# An antibody Fv modelled against MoaD from Halorhodospira halochloris

Target, molybdenum cofactor biosynthesis protein MoaD: MSTTKEHIAVYIEFFGAFREYGTGVELSLESGCRAEQVKLALESTIGSGAANLLTHSVLADEEQILGPDWQLDKPAHLAILPPVSGG

Starting Fv: VH: QVQLVQSGGEVKKPGASVKVSCKASGYTSTDTLISWVRQAPGQGLEWMGWIIPYVGTTKYAQKVQGRVSMTIDTHTSTANMELRSLRSDDTAVYYCAKPVDDGSSDSEDEKMYVWGQGTTVTVSS VL: DVVMTQSPLSLPVTLGQPASISCRSSQSYLFKDGDTSLSWFQQRPGQSPRRLIYKLSKRFSGVPDRFSGSGSGTDFTLKISRVEAEDVGVYYCMQRYYSLRTFGGGTKVEIK

A model of the two together, with the target as the first chain:
């Protein structure tokens, strides 16, 4: 039976250089998205001017940076973490 | 298992600064945050902030914003918390805490924390 | 800032009897990413704190099932169905509000 994939709410809190785009954003993404797909959706939302910043940034949950095997399977509150200035 | 070993207690005058260190012994990930929490004598726990070692990103509690710096010494795998312009109400035990990797892949489950032994900082005139 | 208020401050209990600890938040934090991000911590005398309950009502492995968390909105409760001697200590709630964390003032549980 063909069905529309579920979309899951993801809130992304902005840190560092991302604060120039606001405090955060809510996205609606397909179930099963990996971290890199979330970053691409974030780029689509805040604009292509952030592409280089996003390339060098990582997503994290409340406790750790998301690993390559992470998948979006329920509503999530994430943080987008740019490289620290000077480091 | 990971252990967090903190620097020794300190006595300071008002207006001075203190740096509390927190070294992880054993294997640990730089992807997980390190939190700093303090506890004044006879009082409750007060969250001060966190740092994610891999990227160096920090978040501070508003009450201490502007007076606190949390850093990582990459050569020694040591987290440092510096509190400046000390006041008598900064007298407390200062703890670092870090999530323990328990091997779970369940994204719903939050991790337990390992805590340092605490560092007593006394600020007296 | 979020303020977390606990009551009572001191809770003397008789062994084997239930105990109930209240925690109230000054701000409701409900976000679509999951359950209320409320945790309960235990600090036994002379020890570092230990997290017992996360996401309002979920127990960490090794936490006895006599501990239960509940609540909604801004009102939360930790219950101990039958207090044991090892339950002596101070209990703290903590709420995550975005990237911020706020502890309650603590409730000291003592055996009468």
């Amino acid at each position: 039976m063909s069905t529309t994939k579920e979309h899951i709410a993801v809130y992304i809190e902005f840190f560092g250089a991302f604060r120039e785009y606001g405090t955060g954003v809510e996205l609606s993404l397909e179930s099963g998205c990996r971290a890199e797909q979330v970053k691409l959706a974030l780029e689509s939302t805040i604009g292509s001017g952030a592409a280089n910043l996003l390339t060098h940034s990582v997503l994290a949950d409340e406790e750790q940076i998301l690993g390559p095997d992470w998948q979006l399977d329920k509503p999530a509150h994430l943080a987008i973490l740019p490289p620290v200035s000077g480091g | 298992q990971v252990q967090l070993v903190q620097s020794g207690g300190e006595v300071k005058k008002p207006g001075a600064s203190v740096k509390v260190s927190c070294k992880a012994s054993g294997y640990t990930s730089t992807d997980t945050l390190i939190s700093w929490v303090r506890q004044a004598p006879g009082q409750g726990l007060e969250w001060m902030g966190w740092i994610i070692p891999y990227v160096g990103t920090t978040k501070y509690a508003q009450k201490v914003q502007g007076r606190v710096s949390m850093t990582i010494d990459t050569h020694t795998s040591t987290a440092n918390m510096e509190l400046r312009s000390l006041r008598s109400d900064d007298t407390a035990v200062y703890y670092c805490a870090k999530p323990v990797d328990d091997g779970s892949s369940d994204s719903e489950d939050e991790k337990m924390y390992v805590w340092g032994q605490g560092t007593t900082v006394t600020v007296s005139s | 800032d979020v303020v977390m208020t606990q009551s009572p401050l001191s809770l003397p209990v008789t062994l084997g009897q239930p105990a109930s600890i209240s925690c109230r938040s000054s701000q409701s934090y409900l976000f679509k990413d999951g359950d209320t991000s409320l945790s309960w911590f235990q600090q036994r005398p002379g020890q570092s704190p230990r997290r017992l309950i996360y996401k309002l009502s979920k127990r960490f492995s090794g936490v006895p099932d006599r501990f239960s968390g509940s609540g909604s909105g801004t009102d939360f409760t930790l219950k101990i169905s039958r207090v044991e001697a090892e339950d002596v200590g101070v209990y703290y709630c903590m709420q995550r509000y975005y990237s911020l964390r706020t502890f309650g003032g603590g409730t000291k549980v003592e055996i009468k």

The site included an acidic loop (D61 to I65), a nonpolar patch (F15, L81 and P82 to V84) and a region around Y11, E13, E26 and K74 to H77. Binder residues carry the prefix H: (heavy chain) or L: (light chain), and target residues carry none. Numbering is sequential along each chain and follows no antibody scheme.

All structures and outcomes described here were computed, and none was measured in an experiment. Each step mutated the incumbent, the best design up to that point, and was compared with it.

## The acidic loop

Step 1 changed K to R at position H:111, in CDR-H3, and was favored by the calculation. Lysine had made a hydrogen bond to E63 involving the backbone. Arginine formed a salt bridge with E63 and both hydrogen-bonded to and lay against Q64, probably because its broad guanidinium group can serve several partners at once. Nearby, H:Y113 gained a hydrogen bond to E63, and H:E110 no longer sat close to the like charges of E62 and E63. This variant became the incumbent.

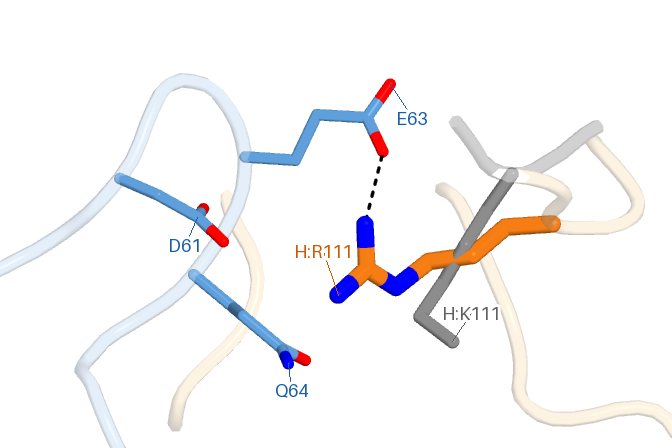
K to R at H:111 beside D61, E63 and Q64, with the old side chain gray, the new one orange and target residues blue. In every panel, a dashed line is a polar contact in that particular model; the description keeps to bonds found in a majority of the models.

Step 2 combined L to M at H:33, R back to K at H:111 and R to Y at L:101, and came out far behind in the prediction. H:L33, in CDR-H1, had rested on E63 and paired with it backbone to backbone, while L:R101, in CDR-L3, had hydrogen-bonded to the backbone of E62. The variant could not be placed reliably on the target. All three mutations bore on the same loop, and their effects could not be separated.

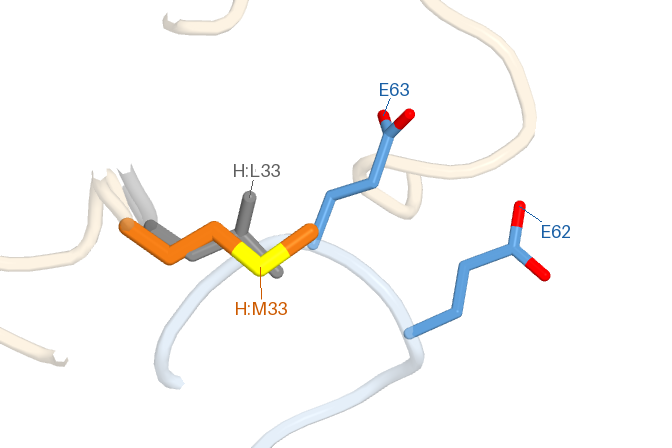
L to M at H:33 near E62 and E63, with the variant laid onto the earlier pose.

In step 3, L to R at H:33 alone was strongly disfavored. No dependable pose emerged to replace the one in which leucine sat on E63. A positive charge might seem suited to an acidic loop, but a long polar side chain may fit poorly where the two backbones meet.

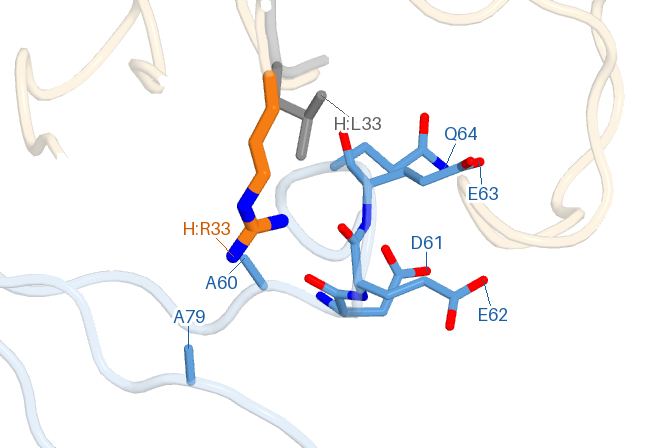
L to R at H:33, laid onto the earlier pose, with A60 to Q64 and A79.

## Contacts at Y11, E13 and E63

Step 4 made D to N at H:109, Y to F at L:98 and S to D at L:99, and scored far below the incumbent. H:D109 had formed a salt bridge with K74, L:Y98 had lain against Y11 and H77, and L:S99 had hydrogen-bonded to E13. The new pose was uncertain. Losing the salt bridge or putting a carboxylate next to E13 could each be costly, but neither was tested separately.

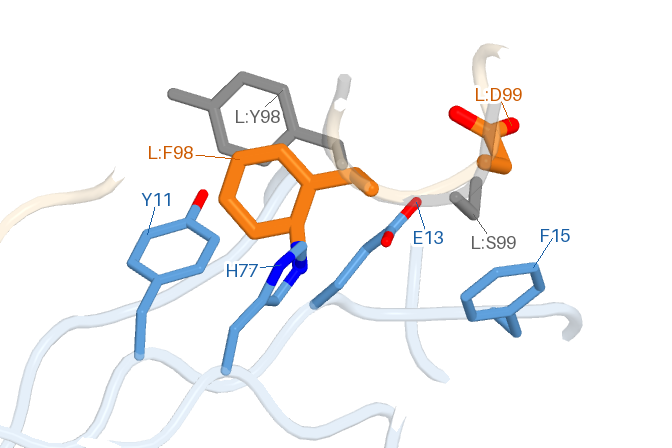
Y to F at L:98 and S to D at L:99, with Y11, E13, F15 and H77.

With F to I at L:31 in step 5, the modelled interface deteriorated sharply. The CDR-L1 phenylalanine had covered A9, V10, Y11 and A76, whereas the isoleucine variant had no convincing placement. A shorter, branched side chain may have left this surface without adequate cover from the loop.

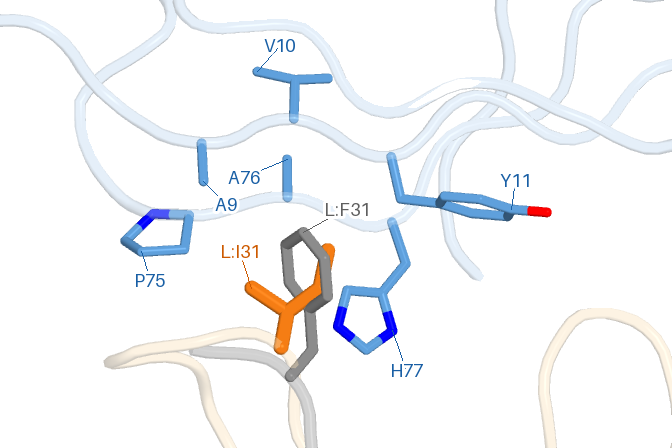
F to I at L:31, with A9 to Y11 and P75 to H77.

Step 6, Y to T at H:113, was expected to hurt considerably. This CDR-H3 tyrosine had leaned on E63 and hydrogen-bonded to it, and the model gave no trustworthy pose with threonine. Threonine keeps a hydroxyl but has much less reach and bulk, so it probably could not fill the same space.

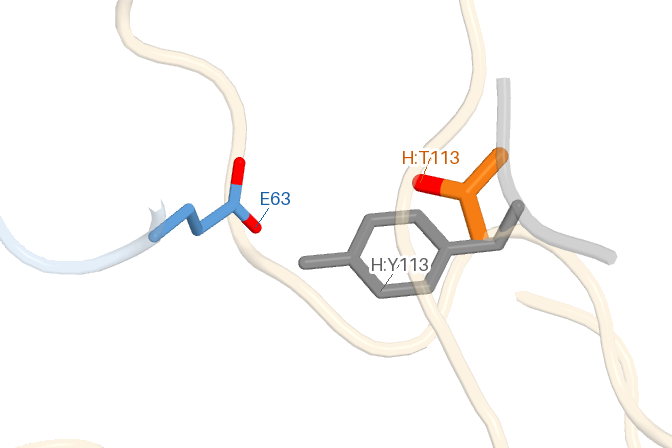
Y to T at H:113 near E63, with the variant laid onto the earlier pose.

## CDR-H1 and CDR-H2 between E63 and V84

Step 7 introduced L to F at H:33, I to Y at H:52 and F to Y at L:31, and the calculation strongly disfavored the set. The original residues had contacted E63, I65 and the surface around Y11, respectively. All three grew larger, so crowding was possible, but without a reliable pose no single mutation could be blamed.

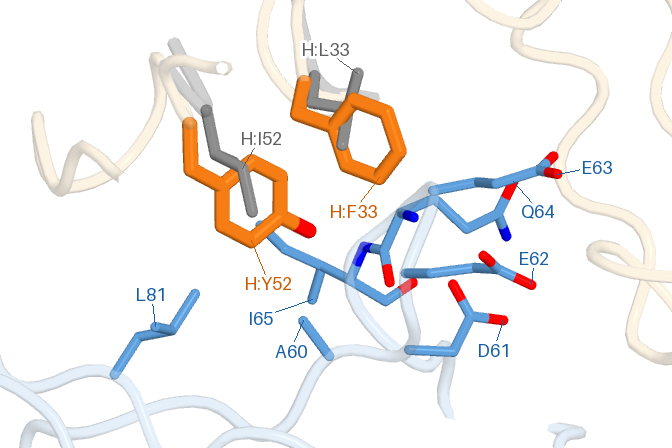
I to Y at H:52 and L to F at H:33, with A60 to I65 and L81.

Step 8 joined G to A at H:56, Y to I at L:29 and S to L at L:37, and came out behind in the prediction. H:G56 had only grazed V84, as L:S37 had E62, while L:Y29 had hydrogen-bonded to H77. Isoleucine cannot supply a side-chain hydrogen bond, but the variant's placement was too uncertain to show whether that mattered.

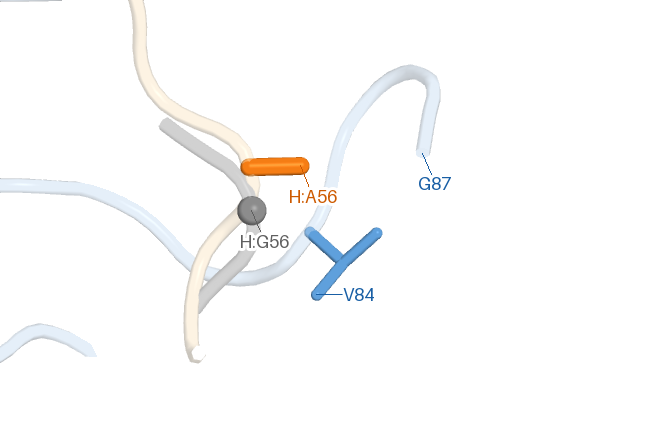
G to A at H:56, with V84 and G87.

In step 9, I to F at H:52 improved the modelled interface greatly. Isoleucine at this CDR-H2 position had contacted only I65. Phenylalanine kept that contact and extended to A60, E63, Q64 and L81, apparently filling space between the acidic loop and the nonpolar patch. An aromatic ring therefore fitted here, although the effect of tyrosine alone remained unknown. The variant became the incumbent.

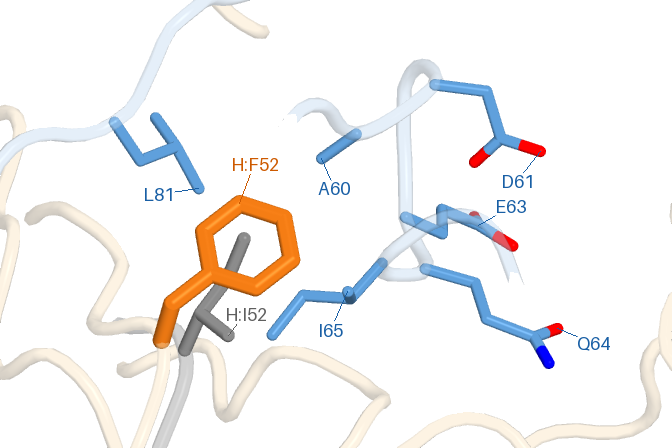
I to F at H:52, with A60, D61, E63, Q64, I65 and L81.

Step 10 repeated L to R at H:33 on the new incumbent, and again scored far below it. This time a pose was obtained. Arginine kept the backbone pairing with E63, hydrogen-bonded to the backbones of D61 and E62, and lay against E62 instead of E63. It formed no salt bridge, and the added hydrogen bonds seemingly did not make up for leucine's fit.

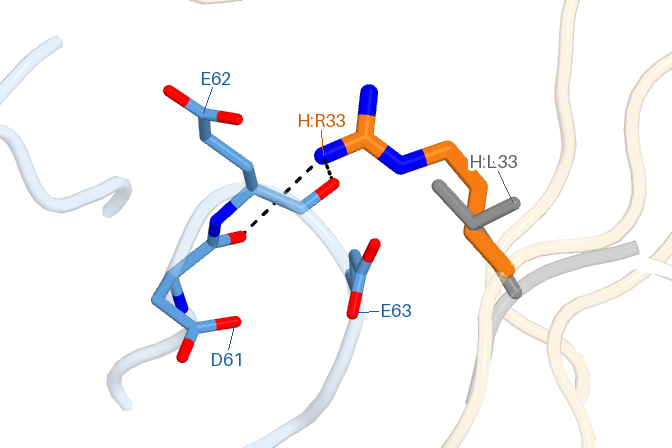
L to R at H:33, with D61, E62 and E63.

## The interface rim and E63

Step 11, L to E at L:30, left the prediction essentially unchanged. Neither residue at this CDR-L1 position held a steady contact with the target, which probably explained why the added charge mattered little. The mutation was not kept.

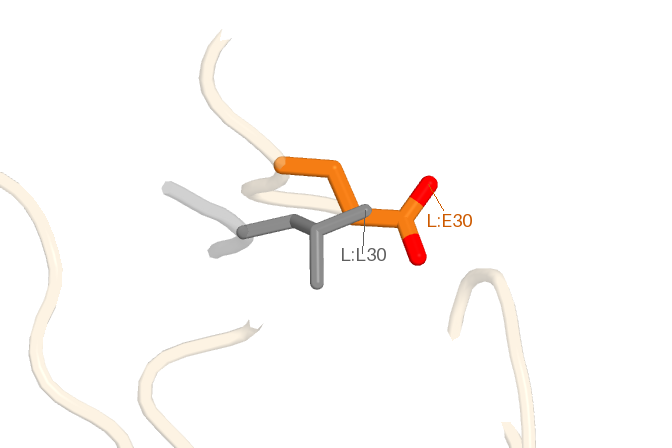
L to E at L:30, with no target residue near enough to be drawn.

In step 12, L to Y at H:33 came out far behind in the prediction. Leucine's contacts with E63 gave way to an unresolved pose. Every variant with methionine, arginine, phenylalanine or tyrosine here had fared much worse, suggesting little room for anything longer or bulkier, though only arginine and tyrosine were tested alone.

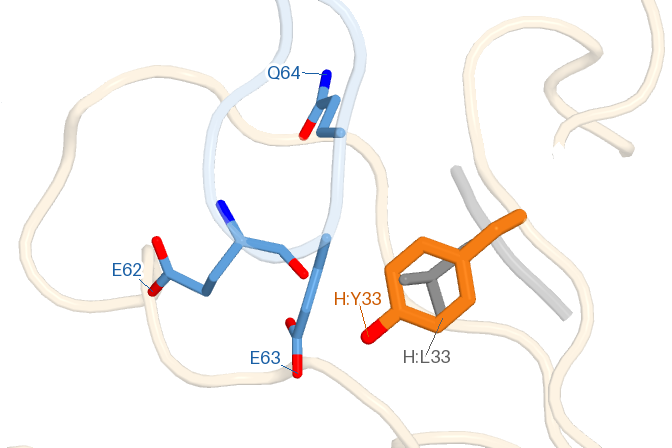
Tyrosine in place of leucine at H:33, laid onto the earlier pose, with E62, E63 and Q64.

Step 13 made K to E at L:32, K to N at L:58 and R to G at L:101, and scored about level with the incumbent. The salt bridge from L:32 to E26 and the hydrogen bond from L:101 to E62 disappeared, while L:58 had no steady contact in either form. H:Y113 also lost its contacts with E63. In exchange, L:S37 hydrogen-bonded to E62, L:L30 met Y11, and L:K55 was no longer close to the like charge of K74. These shifts may have cancelled out, and the incumbent was retained.

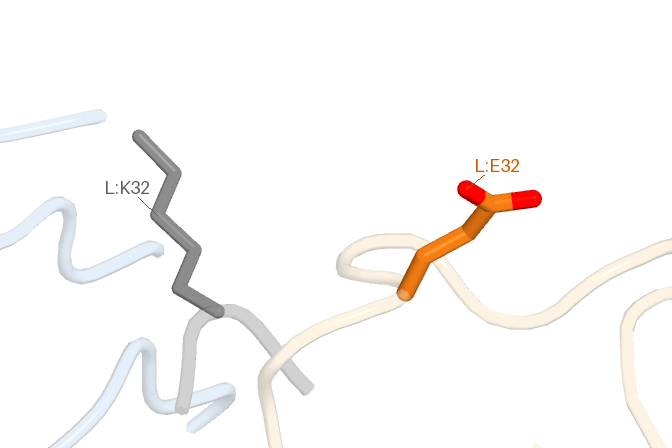
K to E at L:32, with the old binder laid onto the new pose and no target residue near enough to be drawn.

Step 14, D to E at H:106, was expected neither to help nor to hurt. The mutation preserved the charge at a CDR-H3 position that had no lasting target contact before or after. It was not carried forward.

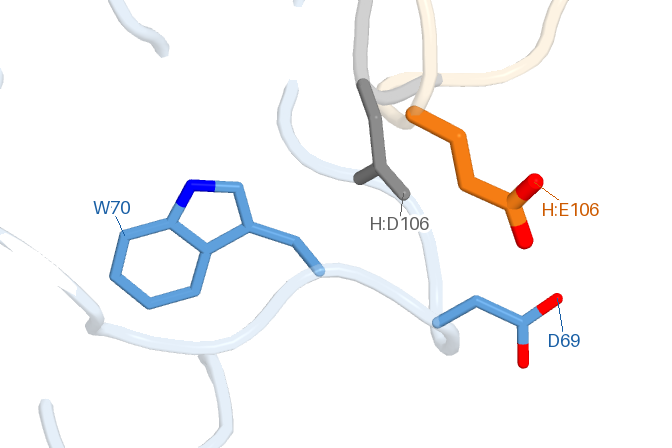
D to E at H:106, with D69 and W70.

## The nonpolar patch and the surface around Y11

Step 15, G to R at H:56, was disfavored by the calculation. Glycine had brushed V84, and arginine added only glancing contacts with G86 and G87. These contacts did not explain the decline. The CDR-H2 loop may prefer glycine's backbone freedom, which would also be consistent with step 8.

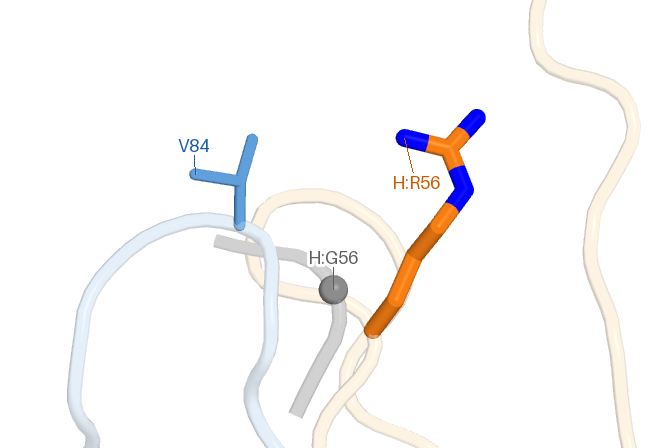
G to R at H:56, with V84.

Step 16 combined T to I at H:57, F to T at L:31 and D to Y at L:33, and came out ahead in the prediction. At H:57, isoleucine kept threonine's contacts with F15 and L81 and added P82 and V84, nonpolar partners suited to a hydrocarbon side chain. Nearby, H:V55 gained P82 and P83.

At L:33, aspartate had rested on P75. Tyrosine instead spread across A9, V10, Y11, E26, A76 and H77, hydrogen-bonded to E26 and paired backbone to backbone with A76. L:F31 had by then only skimmed H77, and threonine made no steady contact. The new tyrosine thus occupied the surface that L:F31 had covered before step 5, which may explain why losing phenylalanine was tolerable here. L:S99 lost its backbone hydrogen bond to E13. The three mutations were kept together, and none could be credited individually.

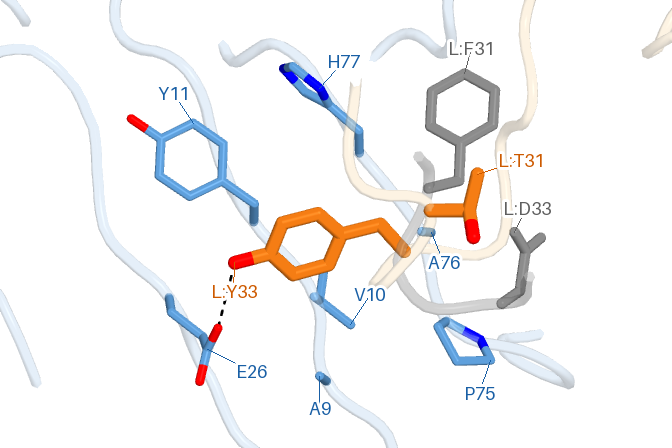
D to Y at L:33 and F to T at L:31, with the old binder laid onto the new pose, beside A9 to Y11, E26 and P75 to H77.

## The assembled interface

The step 16 design was the best overall, with a confidently predicted interface, and scored far above the start. It carried F at H:52, I at H:57, R at H:111, T at L:31 and Y at L:33.

Final Fv: VH: QVQLVQSGGEVKKPGASVKVSCKASGYTSTDTLISWVRQAPGQGLEWMGWIFPYVGITKYAQKVQGRVSMTIDTHTSTANMELRSLRSDDTAVYYCAKPVDDGSSDSEDERMYVWGQGTTVTVSS VL: DVVMTQSPLSLPVTLGQPASISCRSSQSYLTKYGDTSLSWFQQRPGQSPRRLIYKLSKRFSGVPDRFSGSGSGTDFTLKISRVEAEDVGVYYCMQRYYSLRTFGGGTKVEIK

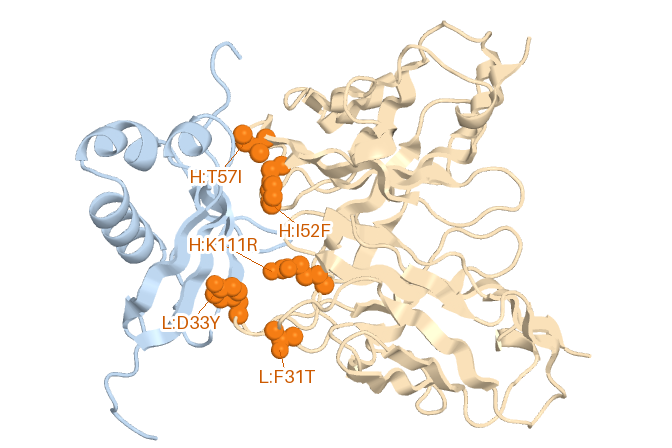
The whole final complex, with the target pale blue, the binder pale orange and side chains that differ from the start as orange spheres.

At the acidic loop, the predictions favored arginine at H:111, which ended up bridging D61 and E63, along with tyrosine at H:113 and leucine at H:33. Backbone pairing of H:L33 with E63 and H:D31 with I65 persisted, as did a salt bridge from L:R51 to E63. Toward the nonpolar patch, they favored phenylalanine at H:52, the largest gain from a single mutation, with H:W50, H:V55 and H:I57 providing further hydrophobic cover. The surface around Y11 and A76 appeared to want an aromatic ring from CDR-L1, finally supplied by L:Y33.

The calculation argued against longer or bulkier residues at H:33, even positively charged ones, and against shortening H:113, replacing H:G56 or removing the CDR-L1 ring without providing another. An acid at L:99, beside E13, remained suspect but was never tested alone. Mutations at L:30 and H:106, which lacked steady target contacts, offered no predicted gain.